Nanobody mutants against the Geobacillus heme-degrading monooxygenase

Target, the heme-degrading monooxygenase from Geobacillus: MTAMYLVANEIRVKKGFASQLVKRFEERKGIEKAPGFVRLDILVNEQPNNYDEVRVCTMWETKDAFIGWTKSEAFRKAHDQRGKAPLDYVLGNQMYAYEVALTFGG

Starting nanobody, numbered sequentially along the chain: QVQLQESGGGLVQAGGSLRLSCAASGSIGFIIAMGWYRQAPGKQREFVAISAPFFTSYAGSVKGRFTISRDNAKNTVYLQMNSLEPEDTAVYYCNVVTLFGIYWGQGTQVTVSA

Folding the sequences together gives this model.
């Protein structure tokens, strides 16, 4: 009855810095244990001349699962930047949310 | 870095109202969510309310009595607390989640007397 839910964070970074941002996600902990989490994809697009794009996509069994995660300790741990290098190469971001209308695969 | 300044707590009689404010400054252009948590004496910290780009949500115990709102121009989140009960007595903490980190305020005491 309920559709899966995808939340995407489109992040623009200084040209040449996509891999540096991707490395920050290698140490992520906790989101994979959130109820209703399906998967996390980190996508890179280096085609623009003046910046790189990194898109952080999370897939959830339902919209309510995503909402529950945003209220949880796991969400707070996933965004904890204590002891991390500053992200001064980030130029901006935009968030999008989608109901998954169709999905095909194995 | 994000710095948080909370205000608006205090002592109020049951049935009364308070409005909490939390102003964020610093690297604030990437805020994902702003919210409120509270901790009563001898209890674990608990969720109260969250404002995110696509939704707001409330703990069941405060739904209908508390309203979270946001002034994006000032990067400030508010918690309007109506029909306060003694069980609402707690330190209220502002929480801001950004792309770069999670930040907590120092807390503001709310005391509701019978």
């Amino acid at each position: 009855m309920t559709a899966m839910y995808l939340v995407a964070n489109e992040i623009r970074v200084k040209k040449g810095f996509a891999s540096q941002l991707v490395k920050r996600f290698e140490e992520r902990k906790g989101i994979e244990k959130a109820p209703g989490f399906v998967r996390l994809d980190i996508l890179v697009n280096e085609q623009p001349n003046n910046y790189d794009e990194v898109r952080v996509c999370t897939m959830w069994e339902t919209k309510d699962a995503f909402i529950g995660w945003t209220k949880s300790e796991a969400f707070r741990k996933a965004h904890d930047q204590r002891g991390k290098a500053p992200l001064d190469y980030v130029l901006g971001n935009q968030m999008y949310a989608y109901e998954v209308a169709l999905t095909f695969g194995g | 870095q994000v710095q948080l300044q909370e205000s608006g707590g205090g002592l109020v009689q049951a049935g009364g109202s308070l409005r909490l404010s939390c102003a964020a400054s610093g690297s604030i252009g990437f805020i994902i969510a702003m919210g409120w948590y509270r901790q009563a004496p001898g209890k674990q910290r608990e969720f109260v309310a969250i404002s995110a780009p696509f939704f707001t949500s409330y703990a069941g115990s405060v739904k209908g009595r508390f309203t979270i709102s946001r002034d994006n121009a000032k990067n400030t989140v508010y918690l309007q607390m109506n029909s306060l009960e003694p069980e609402d007595t707690a330190v209220y903490y502002c929480n801001v989640v950004t792309l770069f980190g999670i930040y907590w305020g120092q807390g503001t005491q709310v005391t509701v007397s019978a």

The structures and binding effects described here, however plausible, are computed predictions rather than measurements.

Mutant 1. The Phe55 to Leu variant is predicted to bind the target less tightly than the incumbent, which at this point is the starting nanobody. Phe55, in the binder's CDR2, rests against Phe66, Ile67 and Thr70 on a target helix. With leucine, the complex cannot be placed reliably, so there are no new contacts to compare. The smaller side chain may cover too little of the helix to steady the loop in this design. Phe55 stays.

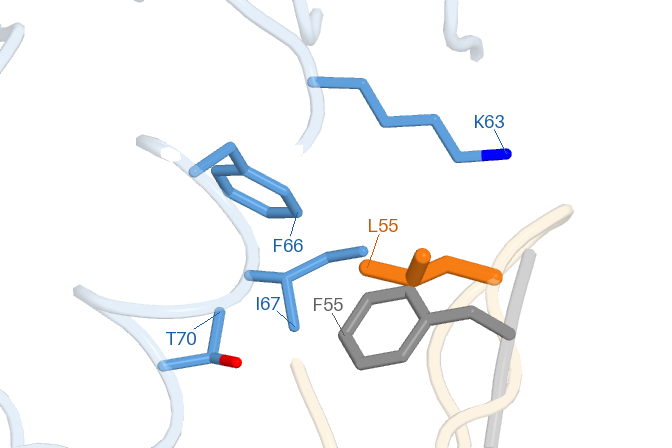
Phe55 to Leu beside target Lys63, Phe66, Ile67 and Thr70, with the old side chain gray, the new one orange and the target's residues blue. Here and below, any dashes link polar atoms that lie close in one sampled model; a bond that most other predictions lack is treated as absent in the text.

Mutant 2. Val97 to Leu, in CDR3, is likely neutral for binding relative to the incumbent. The valine has no consistent contact with the target in this design, while the longer leucine reaches the ring of target Phe75. An aliphatic group suits an aromatic neighbor, but the added contact brings no evident gain, and the replacement is not kept.

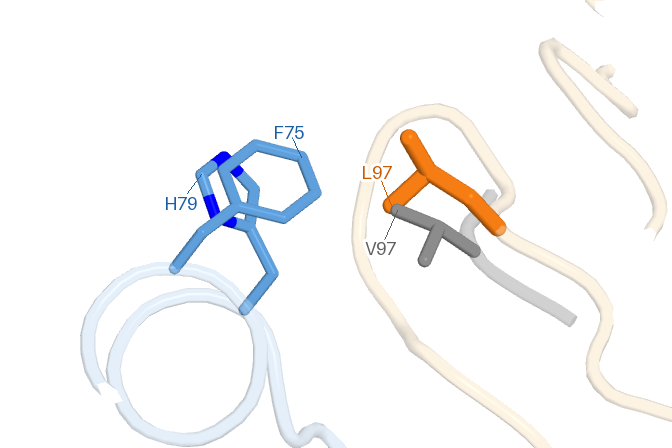
Val97 to Leu, shown with target Phe75 and His79.

Mutant 3. The predicted affinity conferred by Ala52 to Leu exceeds that of the incumbent. Alanine at this CDR2 position makes no lasting contact, whereas leucine extends to Phe66 and Thr70 of the target. Elsewhere, binder Leu99 picks up a contact with target Asn93. The leucine probably fills empty space beside the helix, burying nonpolar surface against the phenylalanine ring and the threonine methyl group. This mutant becomes the incumbent.

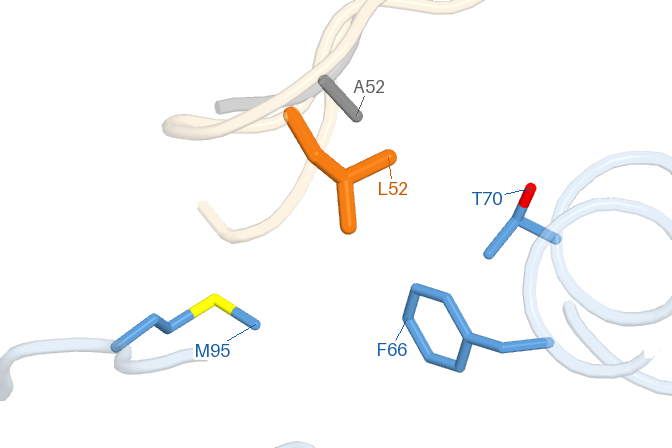
Ala52 to Leu, shown with target Phe66, Thr70 and Met95.

Mutant 4. If Phe55 to Leu is tested with Leu52 in place, it should come out ahead of the incumbent. Phe55 now touches target Phe66 and Ile67 but no longer Thr70, and leucine keeps both partners, so the contacts alone do not explain the gain. Possibly, with Leu52 covering Thr70, a smaller side chain fits the remaining space better. The same replacement loses in mutant 1, so its value depends on the residue at position 52. The new incumbent carries Leu52 and Leu55.

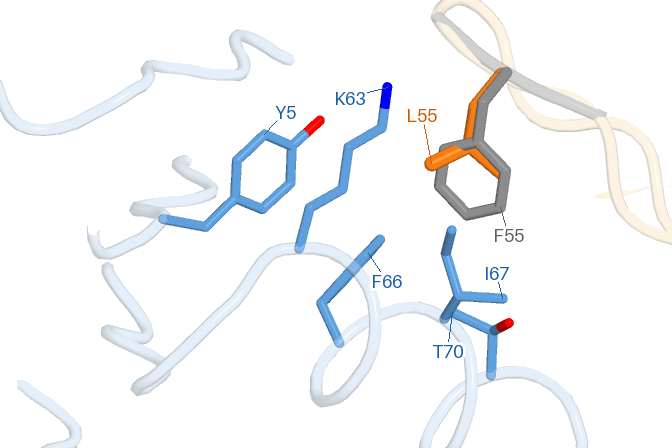
Phe55 to Leu, shown with target Tyr5, Lys63, Phe66, Ile67 and Thr70.

Mutant 5. In silico, the affinity of the Ser57 to Gln variant declines relative to the incumbent. Ser57, in CDR2, forms a hydrogen bond with target Lys71. Glutamine gives up that bond and lies against target Ile67 instead, and binder Leu52 loses touch with target Phe66. The longer side chain seems to trade a well-placed polar interaction for a poorer match while disturbing the packing nearby. Ser57 is retained.

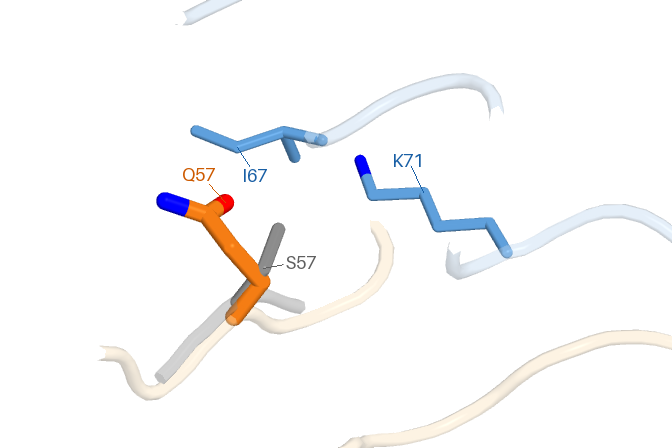
Ser57 to Gln, shown with target Ile67 and Lys71.

Mutant 6. The Phe30 to Asn variant is predicted to bind about as tightly as the incumbent. Phe30, in CDR1, lies across target Val90, Leu91 and Gly92, where a loop runs into a strand. Asparagine only grazes Gly92 and Asn93. Giving up a whole aromatic ring at no apparent cost suggests that this patch contributes little, although the contacts would not reveal that. The incumbent is unchanged.

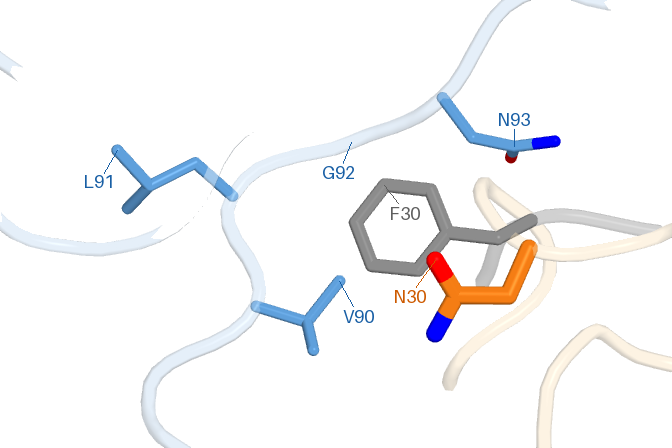
Phe30 to Asn, shown with target Val90, Leu91, Gly92 and Asn93.

Mutant 7. Phe54 to Leu is likely to be highly detrimental to binding relative to the incumbent. This CDR2 phenylalanine sits among target Val7, Phe66, Met95 and Ala97, spanning two strands and a helix. Leucine keeps Met95 and Ala97 and adds Tyr96, but reaches neither Val7 nor Phe66. Hydrophobicity alone is apparently insufficient here, and the length and flat face of the ring may be needed to fill the site. Phe54 stays.

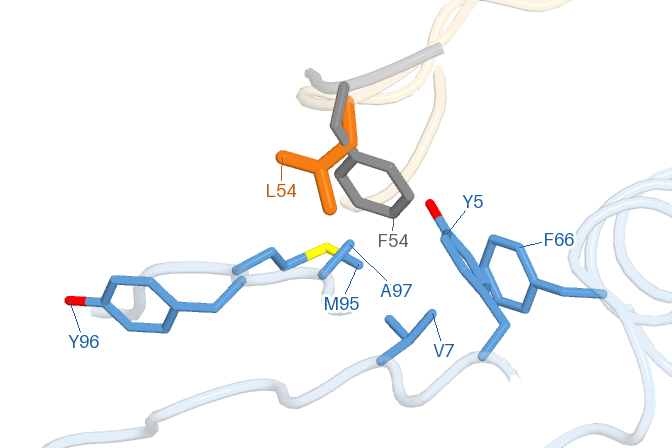
Phe54 to Leu, shown with target Tyr5, Val7, Phe66, Met95, Tyr96 and Ala97.

Mutant 8. The predicted affinity conferred by Leu99 to Tyr trails that of the incumbent by a wide margin. Leu99, in CDR3, meets target Ile11 and Asn93. Tyrosine instead contacts target Asn9, Phe25, Val56 and Trp69, and the nanobody shifts on the target. Binder Gln1 now touches target Gln81 and hydrogen-bonds to its backbone, and binder Ser27 meets target Leu87, while binder Phe30 leaves target Val90, Leu91 and Gly92. The bulkier ring probably cannot fit in the original arrangement, and the new contacts do not make up for the move. Leu99 is retained.

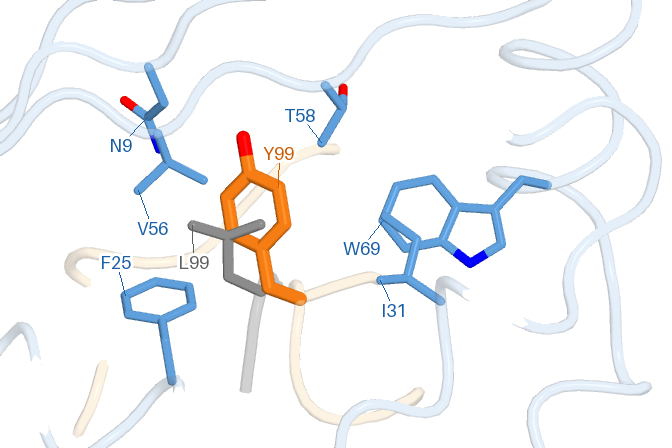
Leu99 to Tyr, with the old binder laid onto the new pose, shown with target Asn9, Phe25, Ile31, Val56, Thr58 and Trp69.

Mutant 9. If Val97 to Ser is tested, it should fall behind the incumbent. Unlike in the starting design, Val97 now nestles against target Phe75, Arg76 and His79. Serine keeps only a faint contact with Phe75. A small hydroxyl-bearing side chain probably leaves a gap where the valine's methyl groups meet this helix. The replacement is dropped.

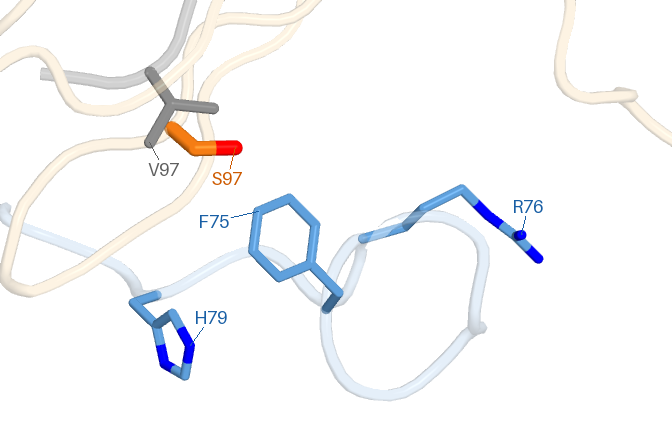
Val97 to Ser, shown with target Phe75, Arg76 and His79.

Mutant 10. In silico, the Pro53 to Phe variant has lower affinity than the incumbent. Pro53 leans on target Met95, and phenylalanine, despite its size, hardly reaches that residue. Proline also restricts the backbone, so it may help shape CDR2 between binder Leu52 and Phe54. Either the lost packing or the added flexibility could account for the decline. Pro53 stays.

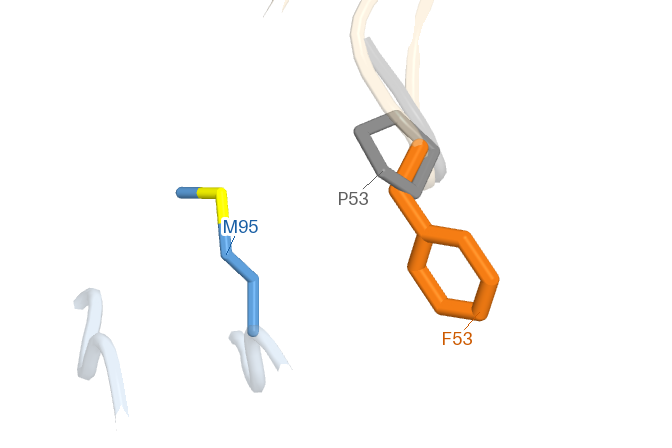
Pro53 to Phe, shown with target Met95.

Mutant 11. The Phe54 to His variant is predicted to bind less tightly than the incumbent. Of the phenylalanine's target partners, Val7, Phe66, Met95 and Ala97, histidine retains only a marginal contact with Met95. Its ring is flat but smaller and more polar, which probably suits these nonpolar surroundings poorly. The contacts do not explain why leucine fares worse still, but both results point to a need for a large, nonpolar ring. The incumbent stands.

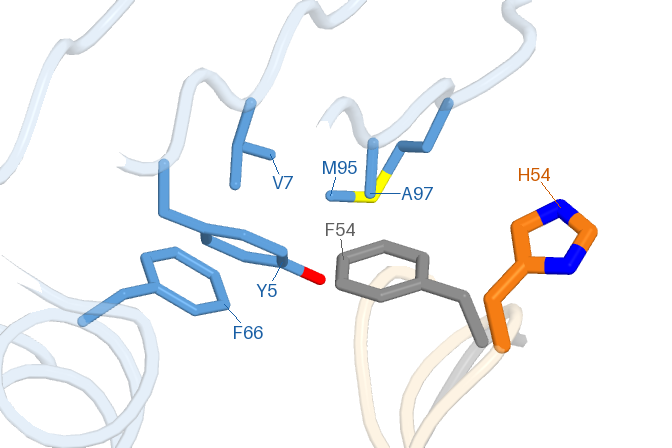
Phe54 to His, shown with target Tyr5, Val7, Phe66, Met95 and Ala97.

Mutant 12. Ile102 to Asn, in CDR3, is likely beneficial for binding relative to the incumbent. Isoleucine lies against target Arg76, His79 and Asp80, all polar or charged. Asparagine keeps only Arg76, while binder Ala33 in CDR1 gains a contact with target Phe75. A polar side chain may suit these surroundings better than a branched hydrocarbon and let the nanobody settle closer to the helix, though no new hydrogen bond from the asparagine is seen. Asn102 joins Leu52 and Leu55 in the incumbent.

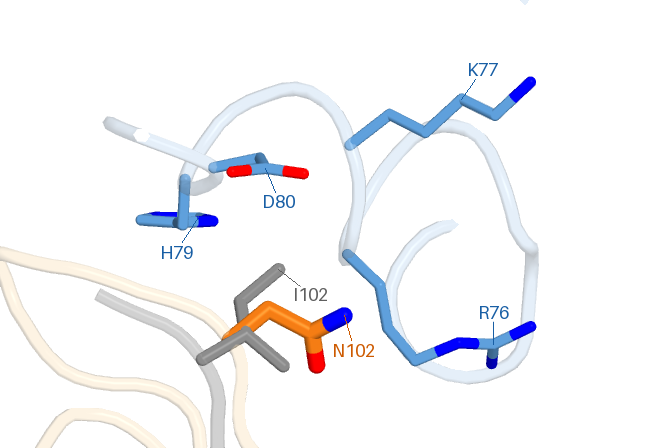
Ile102 to Asn, shown with target Arg76, Lys77, His79 and Asp80.

Mutant 13. The predicted affinity conferred by Val97 to Trp falls far short of the incumbent's. Tryptophan keeps the valine's current partners, target Phe75 and His79, and adds a hydrogen bond to His79. However, binder Ala33 loses target Phe75, and binder Ile50 and Leu52 both lose target Thr70. The large indole appears to act as a wedge, lifting other parts of the nanobody off the target at a cost that the hydrogen bond cannot repay. Val97 stays.

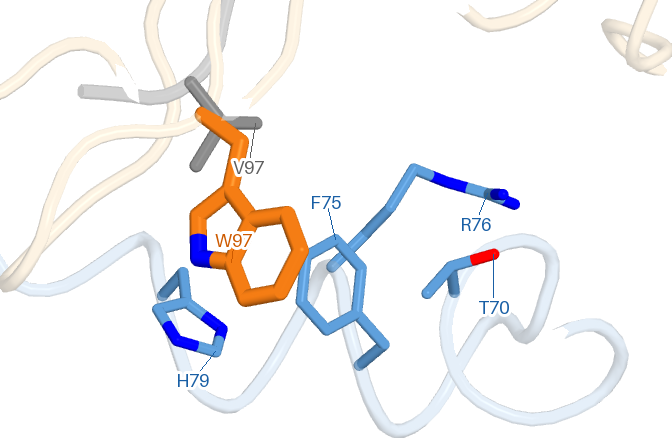
Val97 to Trp, shown with target Thr70, Phe75, Arg76 and His79.

Mutant 14. If Asn102 to Ser is tested, it should come out level with the incumbent. Both side chains contact target Arg76 alone. This suggests that the gain in mutant 12 comes from having a small polar residue in place of isoleucine, with no special need for asparagine's amide. Asn102 is retained.

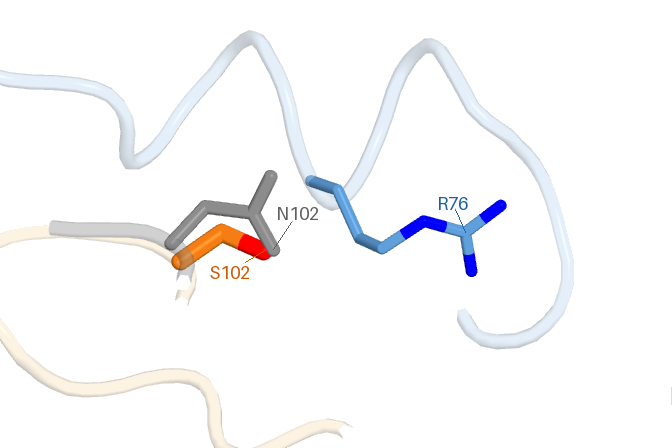
Asn102 to Ser, shown with target Arg76.

Mutant 15. In silico, the affinity of the Val97 to Ala variant drops below the incumbent's. Valine sits firmly against target Phe75 and His79, whereas alanine only brushes them. Since alanine is nonpolar and still loses, the earlier decline with serine probably reflects missing volume and not just polarity. The incumbent is unchanged.

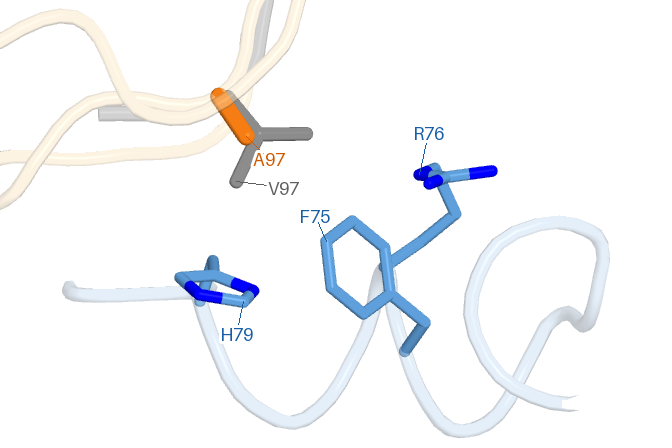
Val97 to Ala, shown with target Phe75, Arg76 and His79.

Mutant 16. The Leu52 to Ala variant is predicted to bind much less tightly than the incumbent. Restoring the original alanine removes this position's contacts with target Phe66 and Thr70. The losses spread, as binder Ala33 parts from target Phe75, binder Pro53 from target Met95, and binder Phe100 from target Val90. With all three CDRs affected, Leu52 appears to help seat the whole nanobody, and it is kept.

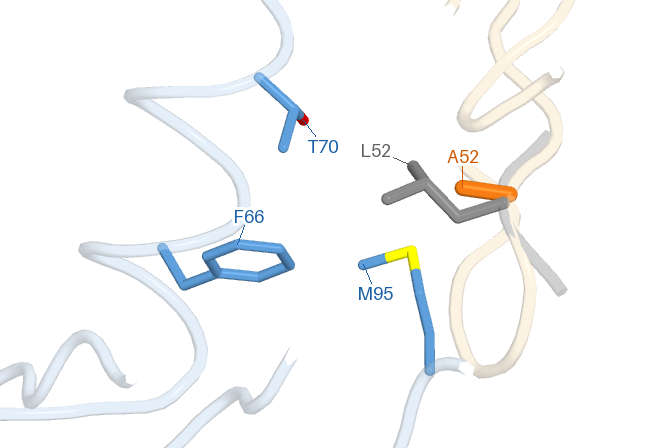
Leu52 to Ala, shown with target Phe66, Thr70 and Met95.

Mutant 17. Val97 to Ile is likely neutral for binding relative to the incumbent. Isoleucine keeps target His79 and exchanges Phe75 for Arg76. Binder Ala33 also loses target Phe75, and binder Phe100 loses target Val90, without a clear penalty. One extra carbon seems to be tolerated, in line with the leucine result in the starting design. Val97 stays.

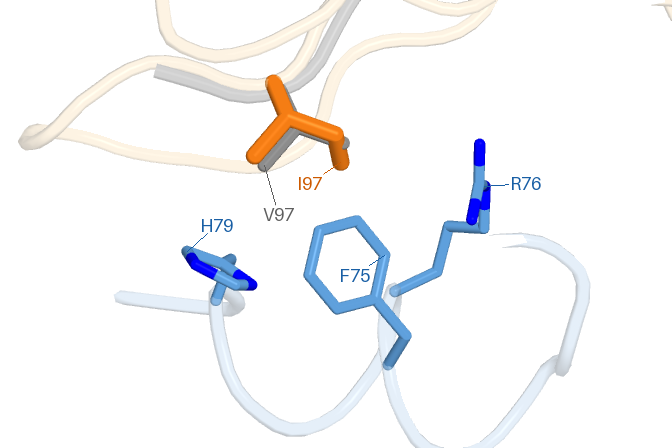
Val97 to Ile, shown with target Phe75, Arg76 and His79.

The best design overall is mutant 12, which combines Ala52 to Leu, Phe55 to Leu and Ile102 to Asn. It is predicted to bind far better than the starting nanobody, and confidence in its modelled interface is moderate.

Final sequence: QVQLQESGGGLVQAGGSLRLSCAASGSIGFIIAMGWYRQAPGKQREFVAISLPFLTSYAGSVKGRFTISRDNAKNTVYLQMNSLEPEDTAVYYCNVVTLFGNYWGQGTQVTVSA

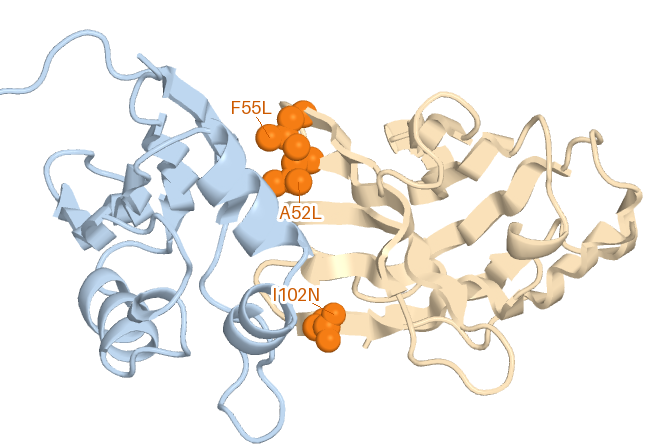
The whole final complex, with the target pale blue, the binder pale orange and the side chains that differ from the start as orange spheres.

Against this target, the predictions favor a closely fitted, nonpolar CDR2. Binder position 54 does best with phenylalanine, reaching target Val7, Phe66, Met95 and Ala97, and position 52 with leucine against target Phe66 and Thr70. Leucine is preferred at 55, beside target Phe66 and Ile67, but only once Leu52 is present. Pro53 is worth keeping against target Met95, as is the short Ser57 with its hydrogen bond to target Lys71.

In CDR3, the predictions favor a medium aliphatic residue such as valine or isoleucine at 97, near target Phe75 and His79, leucine at 99 against target Ile11 and Asn93, and a small polar residue such as asparagine or serine at 102 beside target Arg76. Binder Tyr37 and Trp104 in the framework also meet target Arg76, and the backbone of binder Gly101 hydrogen-bonds to that of target His79, but these positions are untested. In CDR1, position 30 accepts either phenylalanine or asparagine.

The changes to avoid, by these predictions, are shrinking the side chain at binder position 52, 54 or 97, lengthening it at 57, and introducing a large aromatic ring at 53, 97 or 99. An added contact or hydrogen bond is not favored when it comes at the expense of the packing around it.